Designing a minibinder for a mycobacterial Tox-REase-5 protein

A tyrosine sits next to a tryptophan on one of the target's helices, offering a broad ring to lean against and a hydroxyl to hydrogen-bond with. The target is a Tox-REase-5 domain-containing protein from Mycobacterium paragordonae, possibly just one domain of it, and its partner is a 92-residue minibinder. All structures and binding effects here are model predictions, so experiments might show something different.

Target sequence: MPYQGQISGMERPPSGYLPEYVEINPQTGLPVDYDGHVLRGPREVFLEAKDGFRGLAFAPDNSYWLSRAEGAVGQATRQLDALPEGAVLEWHVSDPYGAAALRELFDSNGLYDVTVIYTPKL

Starting binder: NKIIDEPIELAEESPLIEDEDEDTGEKVYTKVFKFKNKKGEIVLEVSAAQTKKGKLQPEDKSELKTLRKLSSENIEKVIKYMDKFFEEVKSQ

That tyrosine is Tyr64, and binder residues Asp21, Val28, Ala49 and Leu56 gather around it. Nearby, binder Asp19 meets the target's backbone, while binder Ile17 and Val32 rest against target Phe58. Each design mutates the parent, the best sequence so far, and its mutations are kept only if predicted binding improves.

Problem: What do T30I, L56W and E59W do together?

Solution: Predicted binding is greatly reduced. In the parent, Thr30 hydrogen-bonds to target Trp65, Leu56 leans on target Tyr64, and Glu59 only grazes target Ser63. The mutant cannot be placed reliably on the target. Isoleucine's lack of a hydroxyl or tryptophan's bulk could be responsible, but this design cannot separate them.

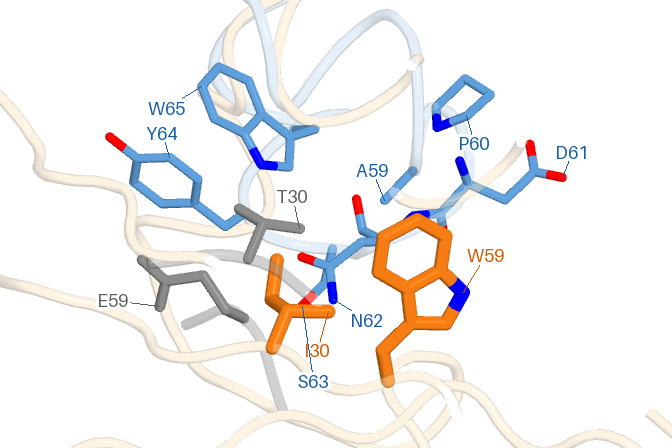
E59W and T30I overlaid on the parent's pose near target Ser63, Tyr64 and Trp65, with old side chains gray, new ones orange and target residues blue. Each close-up shows one of several predicted models, with close polar atoms joined by dashes; the description keeps to bonds found in a majority of the models.

Problem: How does E22N fare in a binder loop?

Solution: It sharply reduces predicted binding. Binder Glu22 lies against target Lys50 and forms a salt bridge with it, whereas the asparagine version has no dependable pose. Shorter and uncharged, asparagine probably cannot replace that attraction.

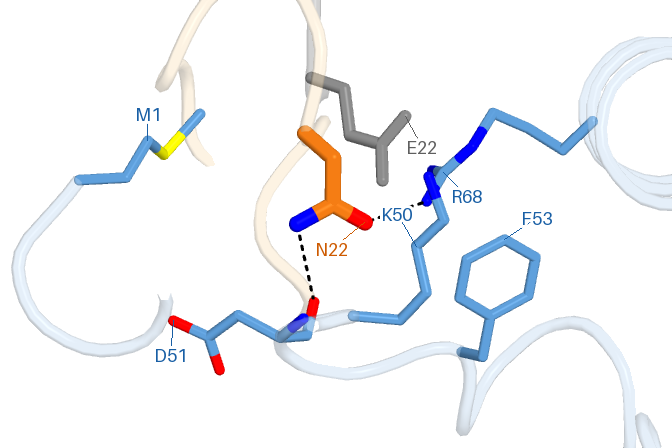
E22N beside target Lys50, Asp51, Phe53 and Arg68.

Problem: What follows from reversing a loop charge with E59K?

Solution: Predicted binding is essentially unchanged, so the parent stays. Binder Glu59 hardly reaches target Ser63, and the lysine makes no lasting contact, which may explain why either charge is tolerated. Binder Glu63 gains a hydrogen bond to the backbone of target Ser63, without evident benefit.

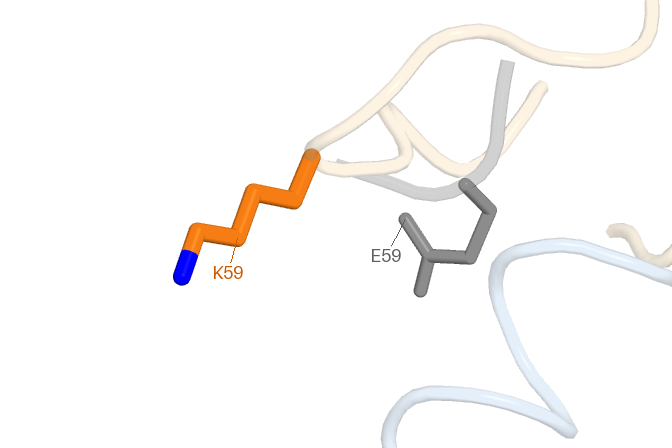
E59K with the parent overlaid on the new pose, and no target residue near enough to draw.

Problem: What happens with D21N on the second strand?

Solution: Predicted binding falls steeply. Binder Asp21 touches target Tyr64 and hydrogen-bonds to it, but with asparagine no convincing complex emerges. The two side chains are almost the same size, so the likely loss is the charged carboxylate, a strong hydrogen-bond acceptor.

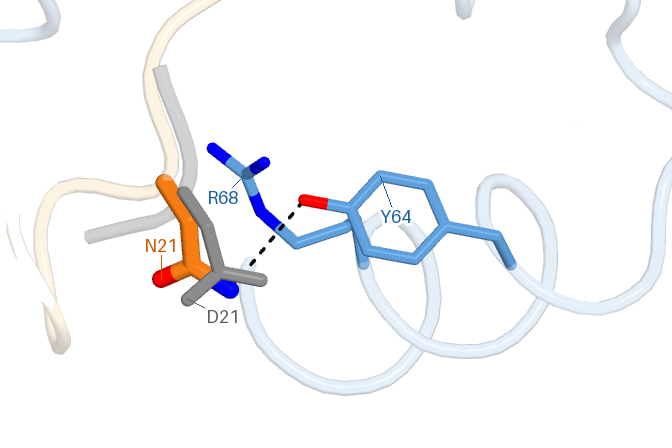
D21N with target Tyr64 and Arg68.

Problem: How about combining E22D, V28N and E59K?

Solution: The combination greatly reduces predicted binding and leaves the pose uncertain. Aspartate keeps the charge of binder Glu22 but has less reach toward target Lys50. Asparagine puts a polar amide where binder Val28 meets the ring of target Tyr64. Since E59K alone makes little difference, these two are the likelier causes.

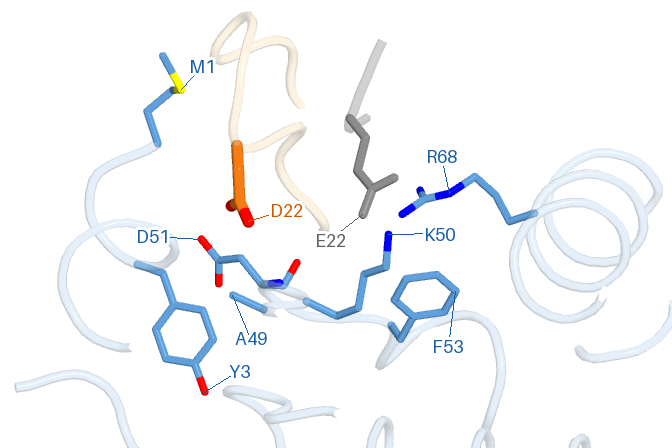
E22D superimposed on the parent's pose near target Lys50, Asp51 and Arg68.

Problem: What does the charge swap E22K do?

Solution: Predicted binding is much reduced, with no trustworthy placement of the binder. The acid that pairs with target Lys50 becomes another lysine, plausibly turning attraction into repulsion.

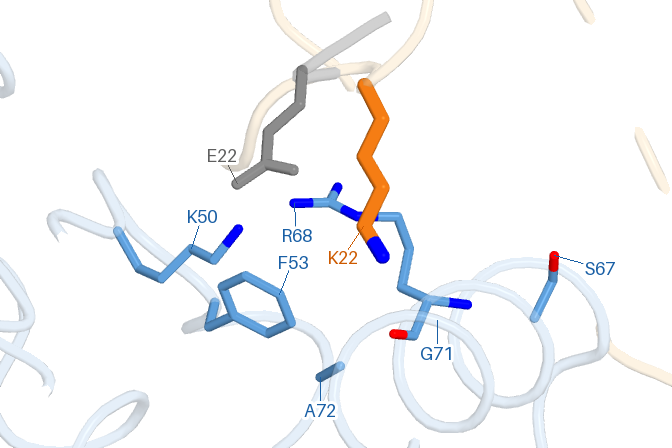
E22K on the parent's pose, with target Lys50, Phe53 and Arg68.

Problem: What is the effect of A49N on the fourth strand?

Solution: It causes a large reduction in predicted binding. Binder Ala49 sets its methyl group against target Tyr64, while the mutant's contacts cannot be read reliably. An amide here may have to shed water without finding hydrogen-bond partners in return.

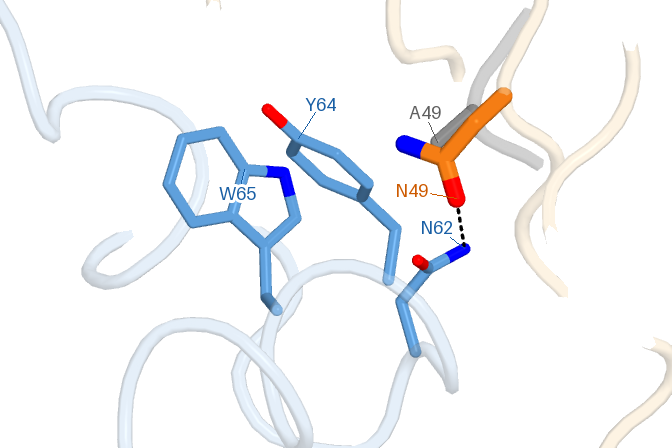
A49N alongside target Asn62, Tyr64 and Trp65.

Problem: Where do I17E, E22Y and L56I take the design?

Solution: Predicted binding drops far below the parent's, and no clear pose remains. Glutamate puts a charge where binder Ile17 nestles against target Arg54 and Phe58. Tyrosine cannot form the salt bridge to target Lys50, and isoleucine reshapes the side chain facing target Tyr64. Any of these might contribute.

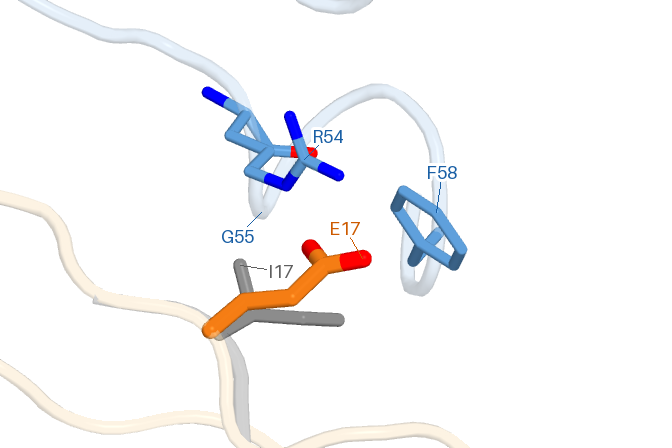
I17E overlaid on the parent's pose beside target Arg54, Gly55 and Phe58.

Problem: How does the aromatic substitution E22W perform?

Solution: Predicted binding is strongly reduced. Tryptophan could in principle lie along target Lys50, as binder Glu22 does, but no credible complex appears. Amide, basic and aromatic replacements have now each fared poorly alone, suggesting that the negative charge matters.

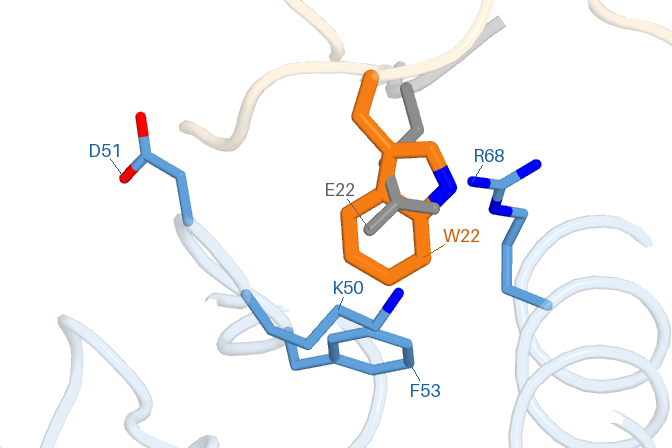
E22W near target Lys50, Asp51, Phe53 and Arg68.

Problem: What do T66V, K80E and M82I do in the binder's helices?

Solution: Predicted binding is improved, and this design becomes the parent. None of these positions touches the target consistently, before or after, so their contacts do not explain the gain. Elsewhere, binder Asp60 picks up a hydrogen bond to target Ser63. The helices may settle differently and shift that loop, but no single mutation can take the credit.

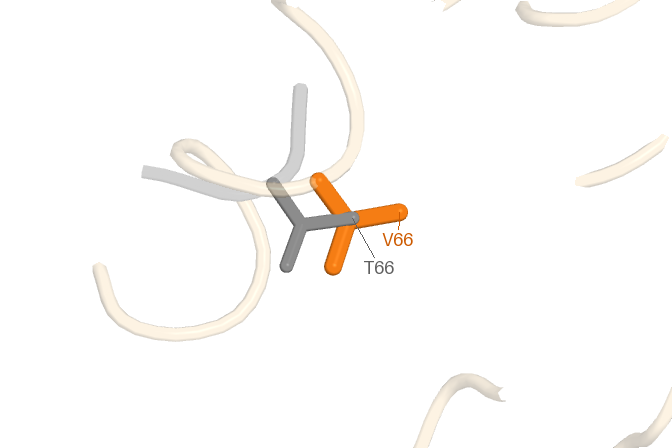
T66V, with no target residue within drawing range.

Problem: On this new parent, what comes of E20P, T30V and E45D?

Solution: They reduce predicted binding severely, leaving no reliable pose. Binder Glu20 sits near the like charge of target Asp51, but proline may distort the strand even as it removes that repulsion. Binder Thr30 loses the hydroxyl suited to target Trp65, while binder Glu45 only brushes target Phe58 to begin with. Their effects are entangled here.

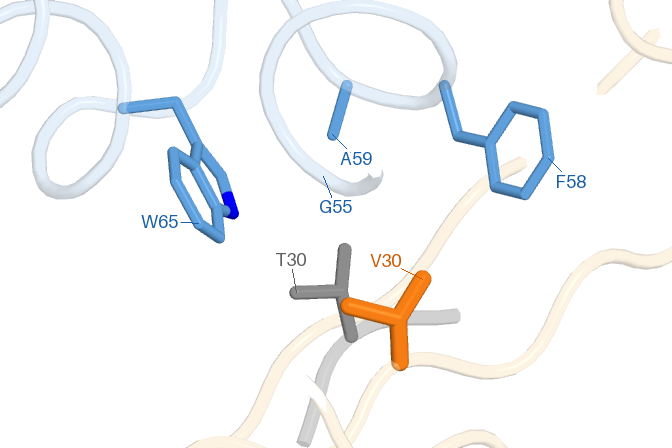
T30V among target Gly55, Phe58, Ala59 and Trp65.

Problem: What does T30V do by itself?

Solution: Predicted binding is again greatly reduced, and the binder's placement is unclear. Valine nearly matches threonine in shape, with a methyl in place of the hydroxyl. That points to the hydrogen bond from this third-strand position to target Trp65, and it fits the earlier design containing T30I.

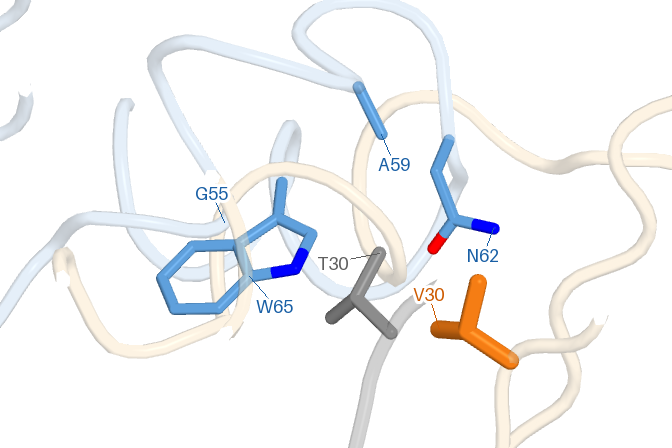
T30V on the parent's pose, near target Gly55, Ala59, Asn62 and Trp65.

Problem: What is the effect of A49V?

Solution: It improves predicted binding and joins the parent. Where alanine touches only target Tyr64, valine reaches target Asn62 too, and binder Ser62 gains a hydrogen bond to the backbone of target Ser63. Set against A49N, this suggests room for a slightly larger side chain if it is nonpolar.

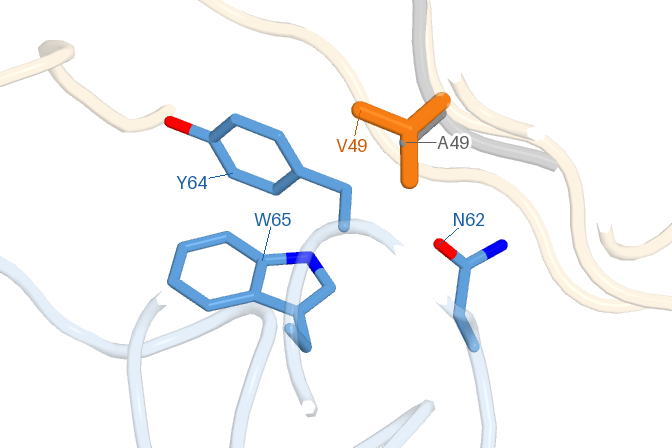
A49V alongside target Asn62, Tyr64 and Trp65.

Problem: How does D19R fare on the second strand?

Solution: Predicted binding falls sharply. Binder Asp19 hydrogen-bonds to the backbone of target Phe53, Arg54 and Gly55, and also lies against target Trp65. A compact carboxylate suits such a run of backbone NH groups. Arginine, a long positive donor, probably cannot use them, and it yields no dependable complex.

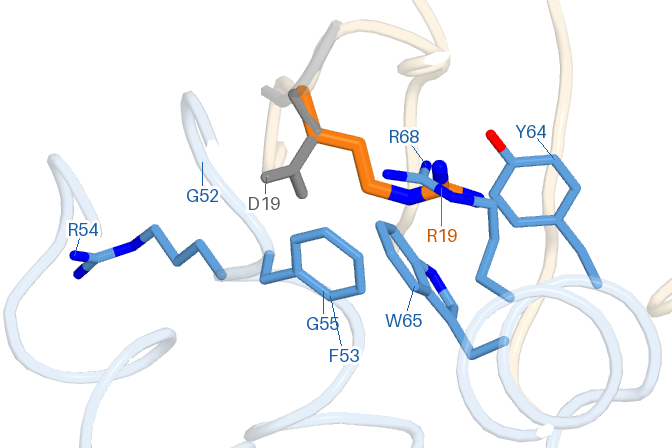
D19R superimposed on the parent's pose, with target Phe53, Arg54, Gly55 and Trp65.

Problem: What happens with V49E?

Solution: Predicted binding is heavily reduced, and the pose becomes uncertain. Binder Val49 fits against target Asn62 and Tyr64, where a longer, charged side chain is probably costly to bury. This agrees with the nonpolar preference suggested by alanine, asparagine and valine.

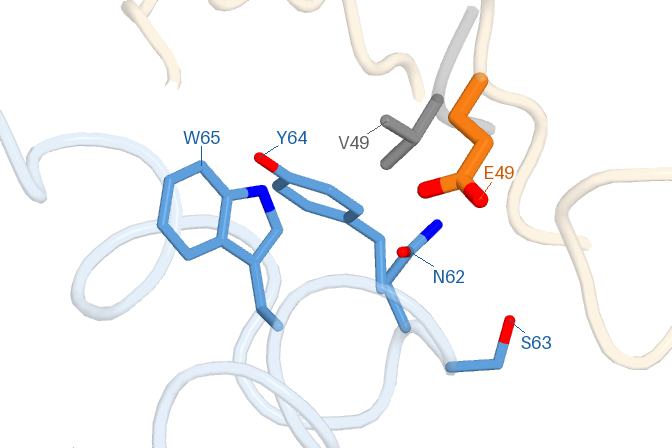
V49E near target Asn62, Ser63, Tyr64 and Trp65.

Problem: What does introducing a ring with D21Y do?

Solution: It greatly reduces predicted binding. The parent's Asp21 hydrogen-bonds to target Tyr64, and no convincing arrangement takes its place. Together with D21N, this implies a need for a small acid, which neither an amide nor an aromatic ring meets.

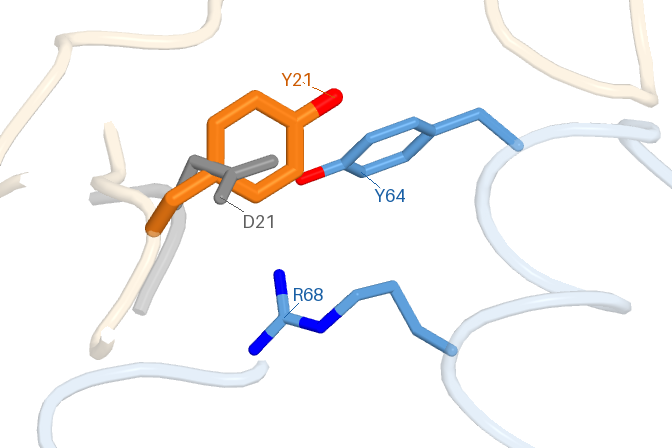
D21Y on the parent's pose beside target Tyr64 and Arg68.

Problem: How does I17Q affect the design?

Solution: Predicted binding is reduced, though less drastically, and the parent stays. Like isoleucine, glutamine lies against target Arg54 and Phe58, and it adds a hydrogen bond to that arginine. Binder Thr30 also gains contact with target Gly55. However, binder Asp60 and Ser62 lose hydrogen bonds to target Ser63. Those losses, or a more polar neighbor for the phenyl ring, may outweigh the gains.

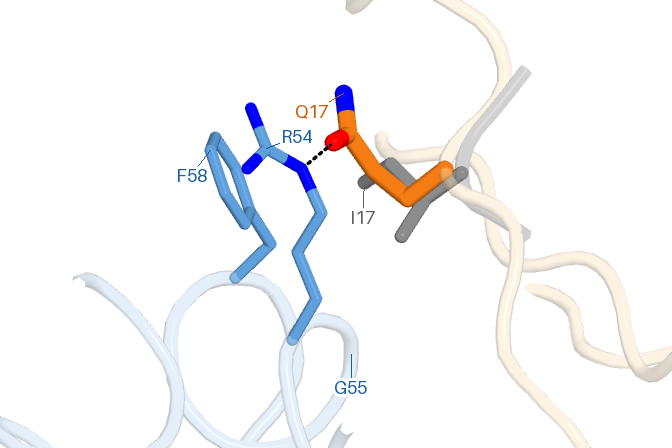
I17Q with target Arg54, Gly55 and Phe58.

The best design overall carries A49V, T66V, K80E and M82I, and its predicted binding is greatly improved over the start, with a confidently modelled interface.

Final binder: NKIIDEPIELAEESPLIEDEDEDTGEKVYTKVFKFKNKKGEIVLEVSAVQTKKGKLQPEDKSELKVLRKLSSENIEKVIEYIDKFFEEVKSQ

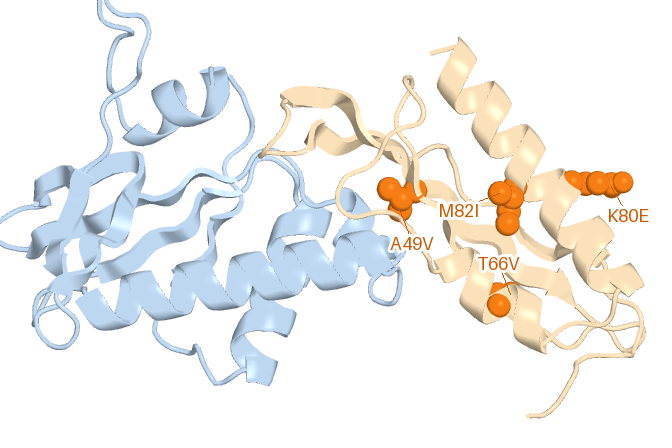
The whole final complex, with the target pale blue, the binder pale orange and side chains that differ from the start as orange spheres.

The predictions favor a binder that surrounds target Tyr64 with nonpolar side chains, here Val28, Val49, Leu56 and Pro58, and offers it a hydrogen bond from Asp21. Valine is the best residue tried at binder position 49. Binder Ile17 and Val32 cover target Phe58, with isoleucine preferred over glutamine at 17. Binder residues 60 to 62 add hydrogen bonds to target Ser63, although no mutation tests them directly.

The favored polar groups are quite specific: binder Asp19 for the target backbone from Phe53 to Gly55, binder Glu22 for target Lys50, and the hydroxyl of binder Thr30 for target Trp65. The predictions argue against giving up the acids at binder positions 19, 21 and 22, putting a polar or charged residue at 49, or making 30 nonpolar, even with a side chain of almost the same shape.